# An antibody Fv against an archaeal muconolactone isomerase domain-containing protein

The surface this binder covers is made of a helix, the strands beside it and two loops. The antibody's heavy chain (HC) lies mostly over charged strand residues and the loop leading into the helix. Its light chain (LC) meets the helix and a glycine-rich loop. The target is a muconolactone isomerase domain-containing protein from Archaea.

Target sequence: MARFLILWRVDTMKVPESPEEQMTLSTKLMNMVKEDLKRGMLDWGGFVGGHVGYAIAEGTEQEIALALAKYSPYIKFKVNPVLSVSQVDEIMKAMSKA

Starting design: VH: QVQLQQPGADLVRPGVSVKLSCKASGYISEDDNMNWVKQRPGQGLEWIGMINLDDGETRLSQKFKDKATLTVDKSSSTAYMQLSSPTSEDSAVYYCARSSGDNLAFEYWGQGTLVTVSA VL: DIVLTQSPASLTVSLGQRATISCRASKSFSFFGFSTVEWYQQKPGQPPKLLIYRTSTLQSGIPARFSGSGSRTDFTLTINPVEADDVATYYCQQVLAGLYTFGGGTKLEIK

Predicted structure:
């Protein structure tokens, strides 16, 4: 179980060219994001002014990869494992005992 | 540092296809696209299309889909644009410009190739 | 298709004054509710240069006297104060699903 900072972006090469189809797709994807938030995703946000944003989630690498796969091919992700404050504190304690 | 090299000029006879090149240097990621932009003398900028530098996937503006063909040679980091059946309307400066999936803006531009379609 | 209408087509200001350039998109486009523009400066004989991306983010190396704002269909480039080096043509740009469109340009002159 780990915490991840997930950076998402719209792959503009993969989304429909029609504004109507884009609105339909955008609505579907946002509903999936809302469902993920209900099911345990910790946070989701868009960077102001862009086609990019972030999410925060916890799980195994496999659980995260599966959860993100449903957004393919429209959304690309960069997935970064992160440390909590308590994990950093544990590391600092271990280093001082060395 | 990213640099885009284009030939300065190309003199073209009407109806004879021309292939313009844009050689990229510096780091290239799988998400980078090369864009092509037309500017007639004294006129504004027109976007022609783009090609992904890694997999060669393209998007073209509707106006240019029957005029321009975009290709890439990944081994030499060179993008190409072929103009079919040139007319005097195709006389312009053609720029290449690089964008990425994270930043959709055209951060890097070539110096442009002046294409002149003579009689 | 999106049409970007820039106004004014030509603008004359005094050194040290504020210049304001408008860009209006013909359609309200938003993937996930986001709509942004890029701004470019072009001097004669040179390629365009990126000034601002994502509506308001200043490109590295561009002076802070350039700023951008706006949302939906209405976007603004502001130059304050205008300097002699700012004599150029300015273009807005928008992308919809990998299809880019430029505005018609605004020529800035100093009186």
């Amino acid at each position: 179980m780990a915490r991840f900072l997930i950076l998402w972006r719209v792959d503009t090469m993969k989304v429909p060219e029609s504004p109507e189809e884009q609105m339909t797709l955008s609505t579907k994807l946002m509903n999936m994001v809302k469902e993920d938030l209900k099911r345990g995703m910790l946070d989701w946000g868009g960077f102001v002014g862009g086609h990019v944003g972030y999410a925060i989630a916890e799980g195994t690498e496999q659980e995260i990869a599966l959860a993100l796969a449903k957004y393919s091919p429209y959304i690309k992700f960069k997935v970064n494992p992160v440390l909590s404050v308590s994990q950093v504190d544990e590391i600092m304690k271990a280093m001082s005992k060395a | 540092q990213v640099q885009l090299q284009q030939p300065g000029a190309d003199l073209v006879r009407p109806g004879v296809s021309v292939k313009l090149s844009c050689k990229a240097s510096g780091y290239i990621s799988e998400d980078d696209n090369m864009n092509w932009v037309k500017q007639r003398p004294g006129q504004g900028l027109e976007w022609i299309g783009m090609i992904n530098l890694d997999d060669g996937e393209t998007r073209l503006s509707q106006k240019f889909k029957d005029k321009a063909t975009l290709t890439v040679d990944k081994s030499s980091s060179t993008a190409y644009m072929q103009l079919s059946s040139p007319t005097s309307e195709d006389s312009a400066v053609y720029y290449c410009a690089r964008s990425s999936g994270d930043n959709l803006a055209f951060e890097y531009w070539g110096q442009g190739t002046l294409v002149t379609v003579s009689a | 298709d999106i049409v970007l209408t820039q106004s004014p087509a030509s603008l004359t200001v005094s050194l040290g004054q504020r210049a304001t350039i408008s860009c209006r998109a013909s359609k309200s486009f938003s993937f996930f509710g986001f709509s942004t523009v890029e701004w470019y400066q072009q001097k004669p004989g040179q390629p365009p240069k990126l000034l601002i991306y994502r509506t308001s983010t200043l490109q590295s190396g561009i002076p802070a006297r350039f700023s951008g704002s706006g949302s939906r269909t209405d976007f603004t480039l502001t130059i304050n104060p205008v300097e002699a080096d700012d004599v150029a043509t300015y273009y807005c740009q928008q992308v919809l699903a990998g299809l880019y469109t430029f505005g018609g340009g605004t020529k800035l002159e100093i009186k």

All structures and outcomes here come from computation, and no affinity has been measured. Numbering is sequential along each chain rather than by an antibody convention. Binder residues carry HC or LC, and unprefixed residues belong to the target. Each variant is compared with the working design, the best one up to that point.

## HC Leu104 and the CDR-L3 loop

The first variant is HC T58N + L104A. HC Thr58 only grazes Met13, while HC Leu104 rests against Thr12 and His51. With these replacements, the target is predicted to find the binder a looser partner, and they are dropped. No reliable bound arrangement emerges. Alanine probably leaves a gap where leucine sat, although the effects of the two replacements cannot be separated.

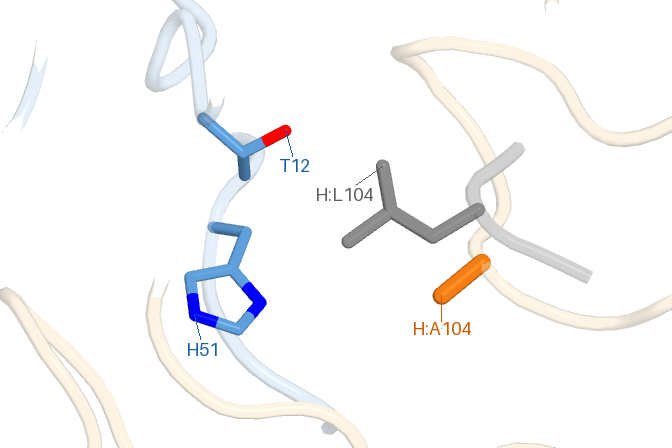
HC L104A beside Thr12 and His51, with the old side chain in gray, the new one in orange and target residues in blue. Each close-up shows one of several predicted models, with close polar atoms joined by dashes; the text counts only contacts that most of the models share.

LC L96P replaces a leucine that lies against Gln22 on the helix. The calculations indicate that it favors complex formation, and it enters the working design. Proline itself hardly reaches Gln22, but neighboring LC Ala97 gains a backbone hydrogen bond to that residue. HC Met50 now meets Thr12, while HC Asp102 loses its salt bridge to Lys78. Proline restricts backbone rotation and may hold the loop in a suitable shape.

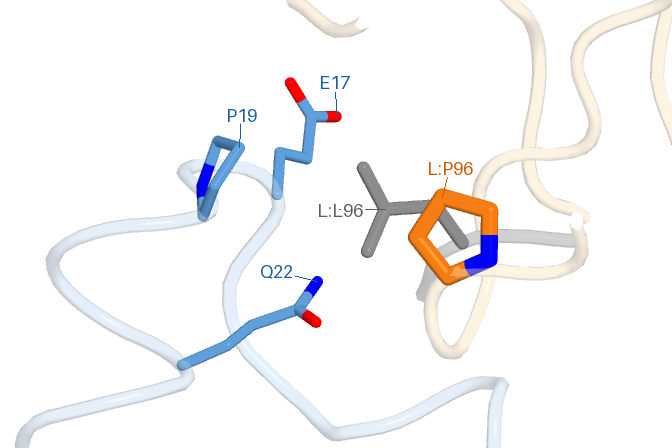
LC L96P with Glu17, Pro19 and Gln22.

## The rim at Lys14 and Gly50

HC E57S replaces a glutamate that leans on Met13 and forms a salt bridge with Lys14. The predicted outcome is essentially no change in affinity, and glutamate stays. Serine merely brushes Met13, and the bridge is gone. Such ion pairs often contribute little when water can solvate the partners nearly as well.

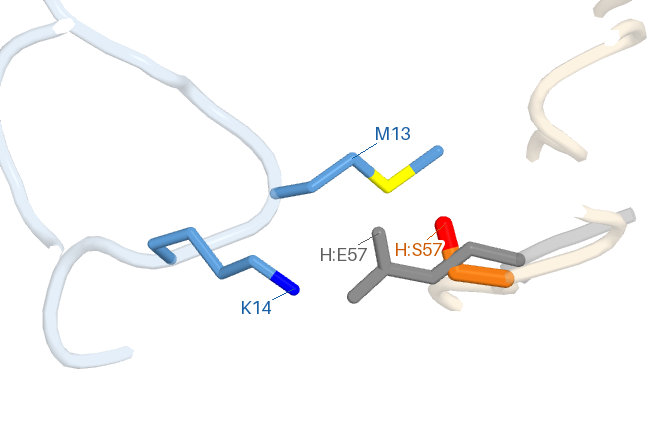
HC E57S near Met13 and Lys14.

LC F34L alters a ring that sits against Gly50. If it is engineered into the binder, the target is expected to find a much unchanged partner, so the working design stands. Leucine makes only glancing contact with Gly49 and Gly50, and LC Phe32 slips off Val10. The ring's contact with Gly50 appears to be worth little here.

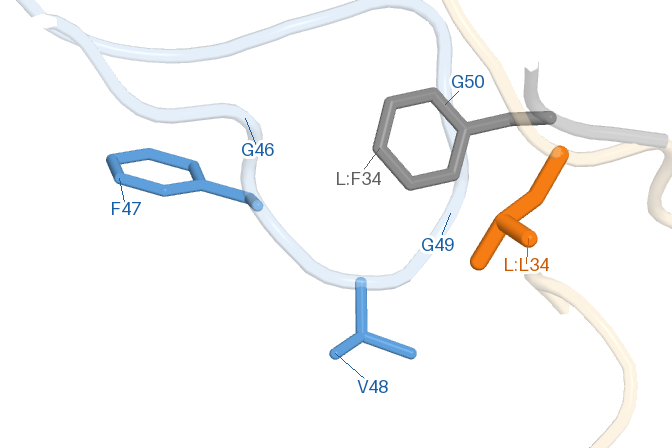
LC F34L alongside the loop from Gly46 to Gly50.

## Around Arg9 and the glycine-rich loop

HC G101R puts a long, charged side chain on a glycine that skims Arg9, His51 and Val52. The calculations indicate that it disfavors complex formation, and it is set aside. The arginine presses against Arg9 and Lys78, both positive like itself, and HC Asp102 loses its bridge to Arg9. Repulsion and crowding are the likely costs.

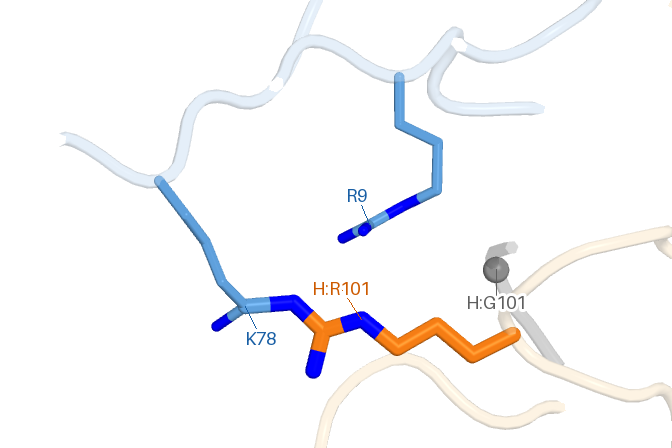
HC G101R with Arg9 and Lys78.

The next variant combines HC D31N + L104H with LC F31L + T36Y. HC Asp31 pairs with Arg9, Lys76 and Lys78, and HC Leu104 covers Thr12 and His51. LC Phe31 contacts Val10, Leu25 and Leu29, and LC Thr36 meets Gly49. The predicted outcome is a large loss of affinity, and none is kept. The complex cannot be modelled with confidence. Neutralizing the aspartate and disturbing hydrophobic contacts could each contribute.

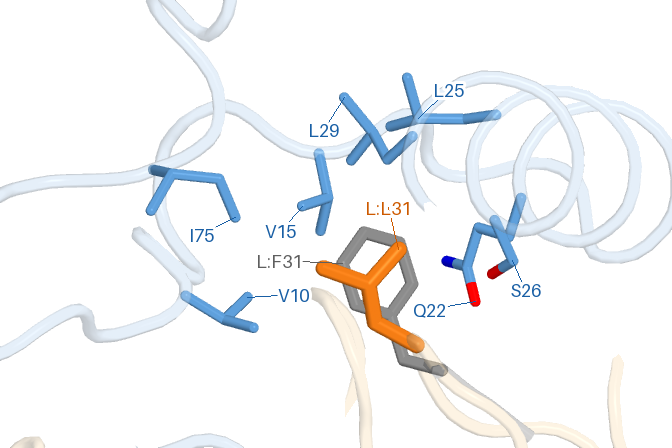
LC F31L among Val10, Val15, Gln22, Leu25, Ser26, Leu29 and Ile75.

HC G101S + D102S comes together with LC F34L + T36I. HC Gly101 lies lightly by Arg9, His51 and Val52, while HC Asp102 has a salt bridge to Arg9 and a backbone hydrogen bond to His51. LC Phe34 and LC Thr36 meet Gly50 and Gly49, respectively. The target is predicted to find this variant a looser partner, and it is discarded. Again there is no dependable pose. LC F34L was neutral alone, so suspicion falls on the other replacements, including the removal of the charge facing Arg9.

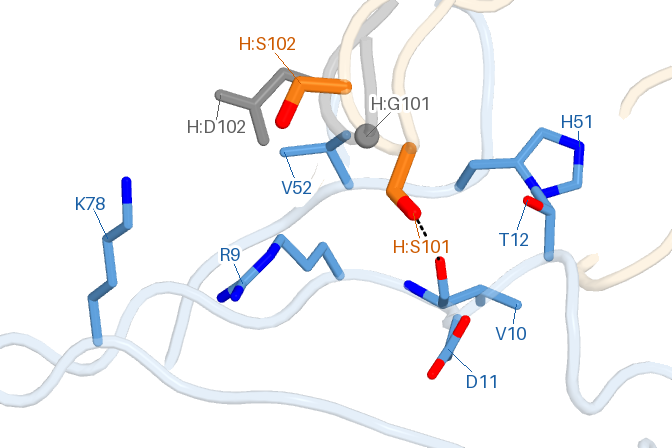
HC G101S + D102S with Arg9 through Thr12, His51, Val52 and Lys78.

HC E57L with LC F34M revisits the glutamate at Met13 and Lys14 and the ring at Gly50. The calculations indicate that the pair is roughly neutral toward complex formation, and it is not adopted. The leucine scarcely touches Met13 or Lys14, and the methionine reaches Gly46. As with the earlier single replacements, both positions seem tolerant.

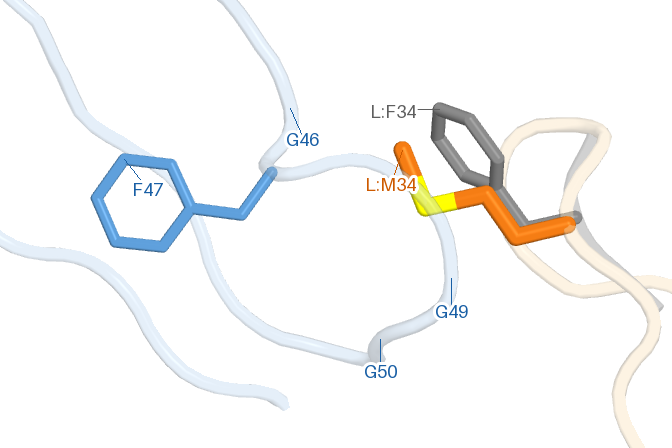
LC F34M near Gly46, Phe47, Gly49 and Gly50.

## The backbone of the two loops

HC R59E reverses the charge of an arginine that lies on Met13 and donates hydrogen bonds to the backbone of Thr12 and Val15. The predicted outcome is a large loss of affinity, so arginine remains. No credible pose is found. Glutamate cannot donate to backbone carbonyls, and it would probably be repelled by nearby Glu17.

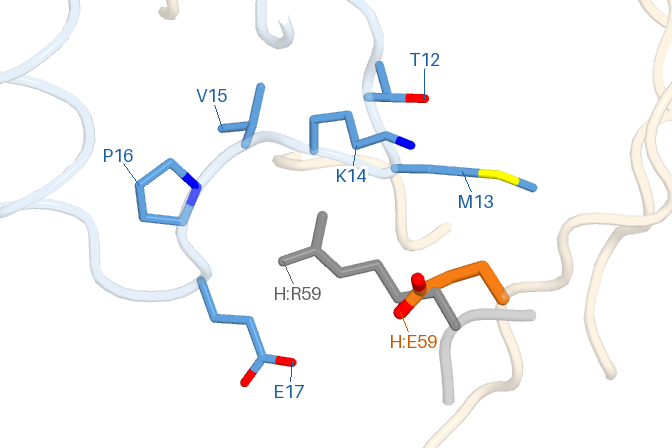
HC R59E beside the loop from Thr12 to Glu17.

LC R54F replaces an arginine that rests on Gly49. If it is engineered into the binder, the target is expected to find a tighter partner, and it joins the working design. The ring spreads over Val48, Gly49 and His51. LC Phe34 takes up contact with Gly49 as LC Thr36 gives it up, and LC Phe32 trades Ile75 for Ser26. Glycine leaves the backbone exposed, which plausibly suits a flat aromatic face better than a flexible, charged chain.

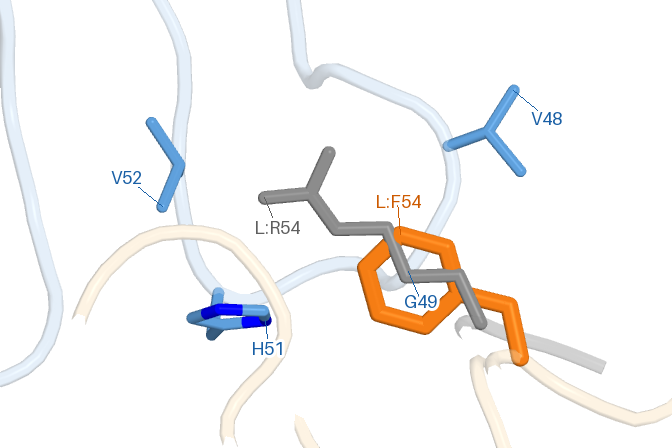
LC R54F with Val48, Gly49, His51 and Val52.

## The start of the helix

In LC S28N + L99M, the serine grazes Met23 and the leucine lies against Glu17. The calculations indicate that the pair favors complex formation, and both are carried forward. The new side chains make only faint contact with those same residues, and HC Arg59 no longer packs against Glu17. However, LC Phe29 gains Pro19 and Met23, and LC Pro96 gains Pro19. The benefit may be indirect, through closer seating on the helix, and neither replacement can be singled out.

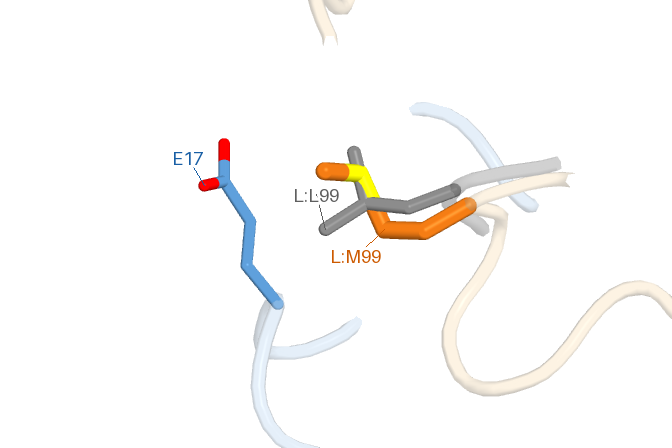
LC L99M beside Glu17.

HC N33Q + I51T is combined with LC T36N + P96L. HC Asn33 brushes Thr12 and Met13, HC Ile51 brushes Met13, LC Thr36 skims Gly49, and LC Pro96 sits against Pro19. The predicted outcome is a large loss of affinity, and the variant is dropped. The HC contacts remain faint, LC Asn36 hydrogen-bonds to the Gly49 backbone, and LC Leu96 touches Pro19 and Gln22. LC Phe31 leaves Gly50 and His51, and HC Asp31 loses Lys78. These contacts explain the drop poorly, though undoing the previously helpful proline may contribute.

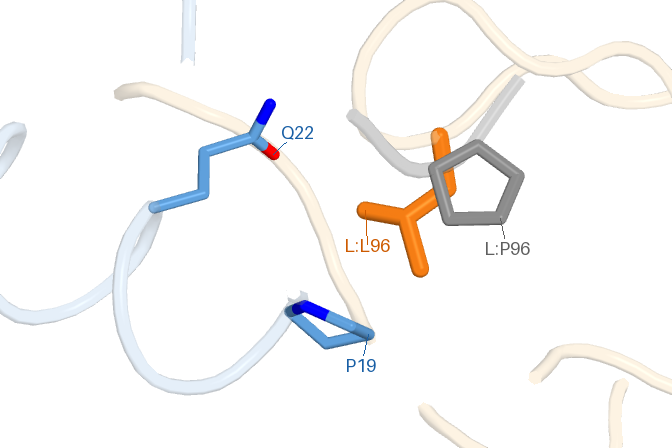
LC P96L with Pro19 and Gln22.

HC T58S accompanies LC F29Y + S30D + Y100T. LC Phe29 covers Pro19, Gln22 and Met23. HC Thr58 and LC Ser30 only graze Met13 and Met23, respectively, and LC Tyr100 has no lasting target contact. The target is predicted to find this variant a tighter partner, and all four replacements enter the working design.

LC Tyr29 keeps the ring's contacts and adds a hydrogen bond to Gln22, while the other new residues remain marginal or out of contact. HC Asn103 gains a backbone hydrogen bond to His51, HC Arg59 again leans on Glu17, and LC Phe31 shifts from Gly50 and His51 toward Gln22. The tyrosine hydroxyl is an attractive explanation, but no variant isolates it.

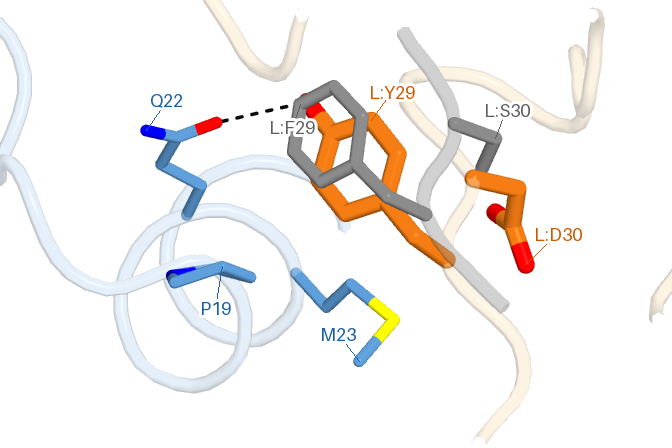
LC F29Y + S30D with Pro19, Gln22 and Met23.

## The Met13 loop and the helix face

HC N52R lengthens a residue that just reaches Met13. The calculations indicate that it is about neutral toward complex formation, and asparagine stays. The arginine lies on Met13 and pairs with Asp11, but also approaches positive Lys76. HC Asp102 and HC Asn103 lose their backbone hydrogen bonds to His51. Gains and losses appear to cancel.

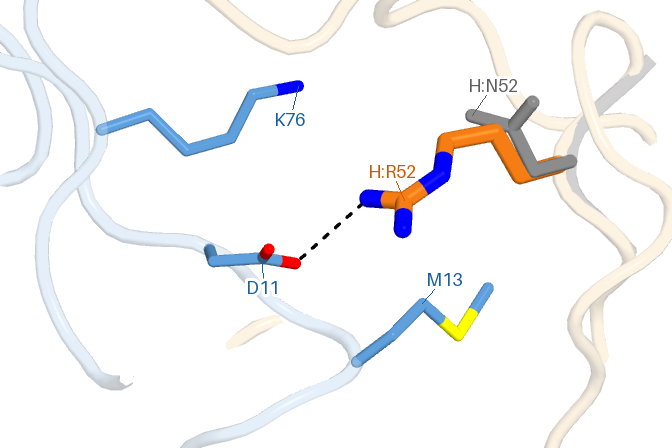
HC N52R with Asp11, Met13 and Lys76.

LC F31I replaces the ring lodged against Val10, Gln22 and Ser26. The predicted outcome is a large loss of affinity, and phenylalanine is retained. Isoleucine touches Gln22 and Gly50 but misses Val10 and Ser26. LC Phe32 loses Trp44, and the same backbone bonds to His51 disappear. Hydrophobicity alone seems insufficient: a short, branched side chain probably lacks the ring's reach and shape.

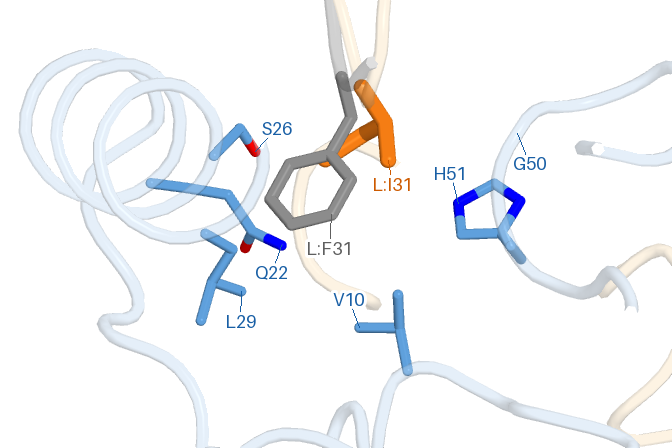
LC F31I among Val10, Gln22, Ser26, Leu29, Gly50 and His51.

LC G98R adds a side chain where glycine barely reaches Thr12. If it is engineered into the binder, the target is expected to find a looser partner, so it is left out. The new arginine contacts Val15 and Glu17 and hydrogen-bonds to the Val15 backbone. Meanwhile, HC Arg59 loses its bonds to the Thr12 and Val15 backbone and its packing on Glu17. The two arginines apparently compete for one site.

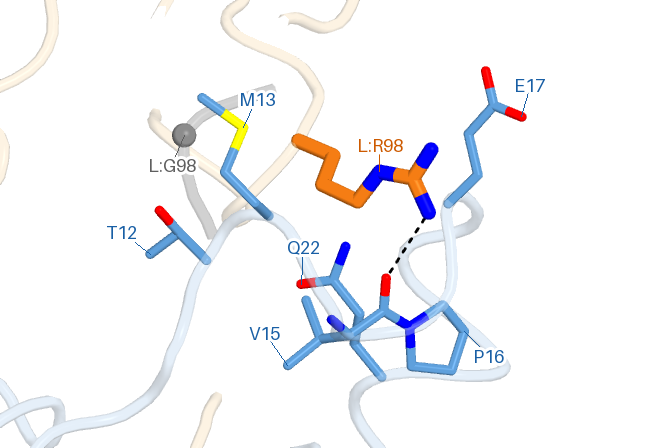
LC G98R, with the old binder laid onto the new pose, near Thr12, Met13, Val15, Pro16, Glu17 and Gln22.

HC E30V + D102Q is combined with LC F31G + F54V. HC Glu30 pairs with Lys78, and HC Asp102 pairs with Arg9 while bonding through the backbone to His51. LC Phe31 contacts Val10, Gln22 and Ser26, and LC Phe54 covers Val48, Gly49 and His51. The calculations indicate that this variant disfavors complex formation, and it is not kept.

Both salt bridges vanish, with HC Gln102 resting on Val52 instead. LC Val54 falls short of His51, and LC Gly31 offers only a backbone hydrogen bond to Ser26. LC Phe32 moves from Trp8 and Met30 toward Val10, Val15 and Gln22, perhaps partly filling the vacancy. The cost cannot be assigned to any one replacement.

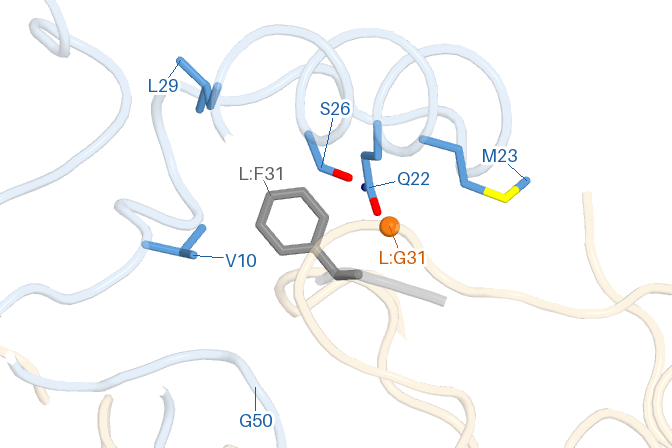
LC F31G with Val10, Gln22, Met23, Ser26, Leu29 and Gly50.

## The interface as a whole

The best design carries HC T58S and LC S28N + F29Y + S30D + R54F + L96P + L99M + Y100T. Its interface is modelled with confidence, and it is predicted to bind far better than the starting design.

Final design: VH: QVQLQQPGADLVRPGVSVKLSCKASGYISEDDNMNWVKQRPGQGLEWIGMINLDDGESRLSQKFKDKATLTVDKSSSTAYMQLSSPTSEDSAVYYCARSSGDNLAFEYWGQGTLVTVSA VL: DIVLTQSPASLTVSLGQRATISCRASKNYDFFGFSTVEWYQQKPGQPPKLLIYFTSTLQSGIPARFSGSGSRTDFTLTINPVEADDVATYYCQQVPAGMTTFGGGTKLEIK

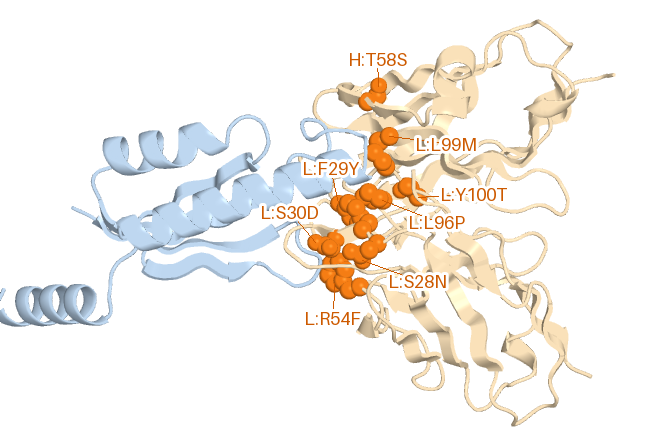
The whole final complex, with the target in pale blue, the binder in pale orange and side chains that differ from the start as orange spheres.

The predictions favor aromatic side chains on the light chain. LC Phe31 fits against Val10, Gln22 and Ser26, and LC Phe54 covers the glycine-rich loop. LC Phe32, never itself varied, lies among Trp8, Leu29, Met30 and Trp44. At the start of the helix, the favored arrangement pairs LC Pro96 with LC Tyr29, though the tyrosine's separate contribution is unknown.

On the heavy chain, the predictions favor arginine at HC 59, bonding to the loop backbone and pairing with Glu17. Acidic residues at HC 30, 31 and 102 complement Arg9, Lys76 and Lys78, and HC Leu104 covers Thr12 and His51, although the evidence for these comes from combined replacements. HC 57 and LC 34 appear more permissive.

The models argue against positive charge at HC 101, negative charge at HC 59, a competing arginine at LC 98 and loss of the ring at LC 31. On this surface, a new contact is unlikely to help if it displaces the backbone hydrogen bonds already in place.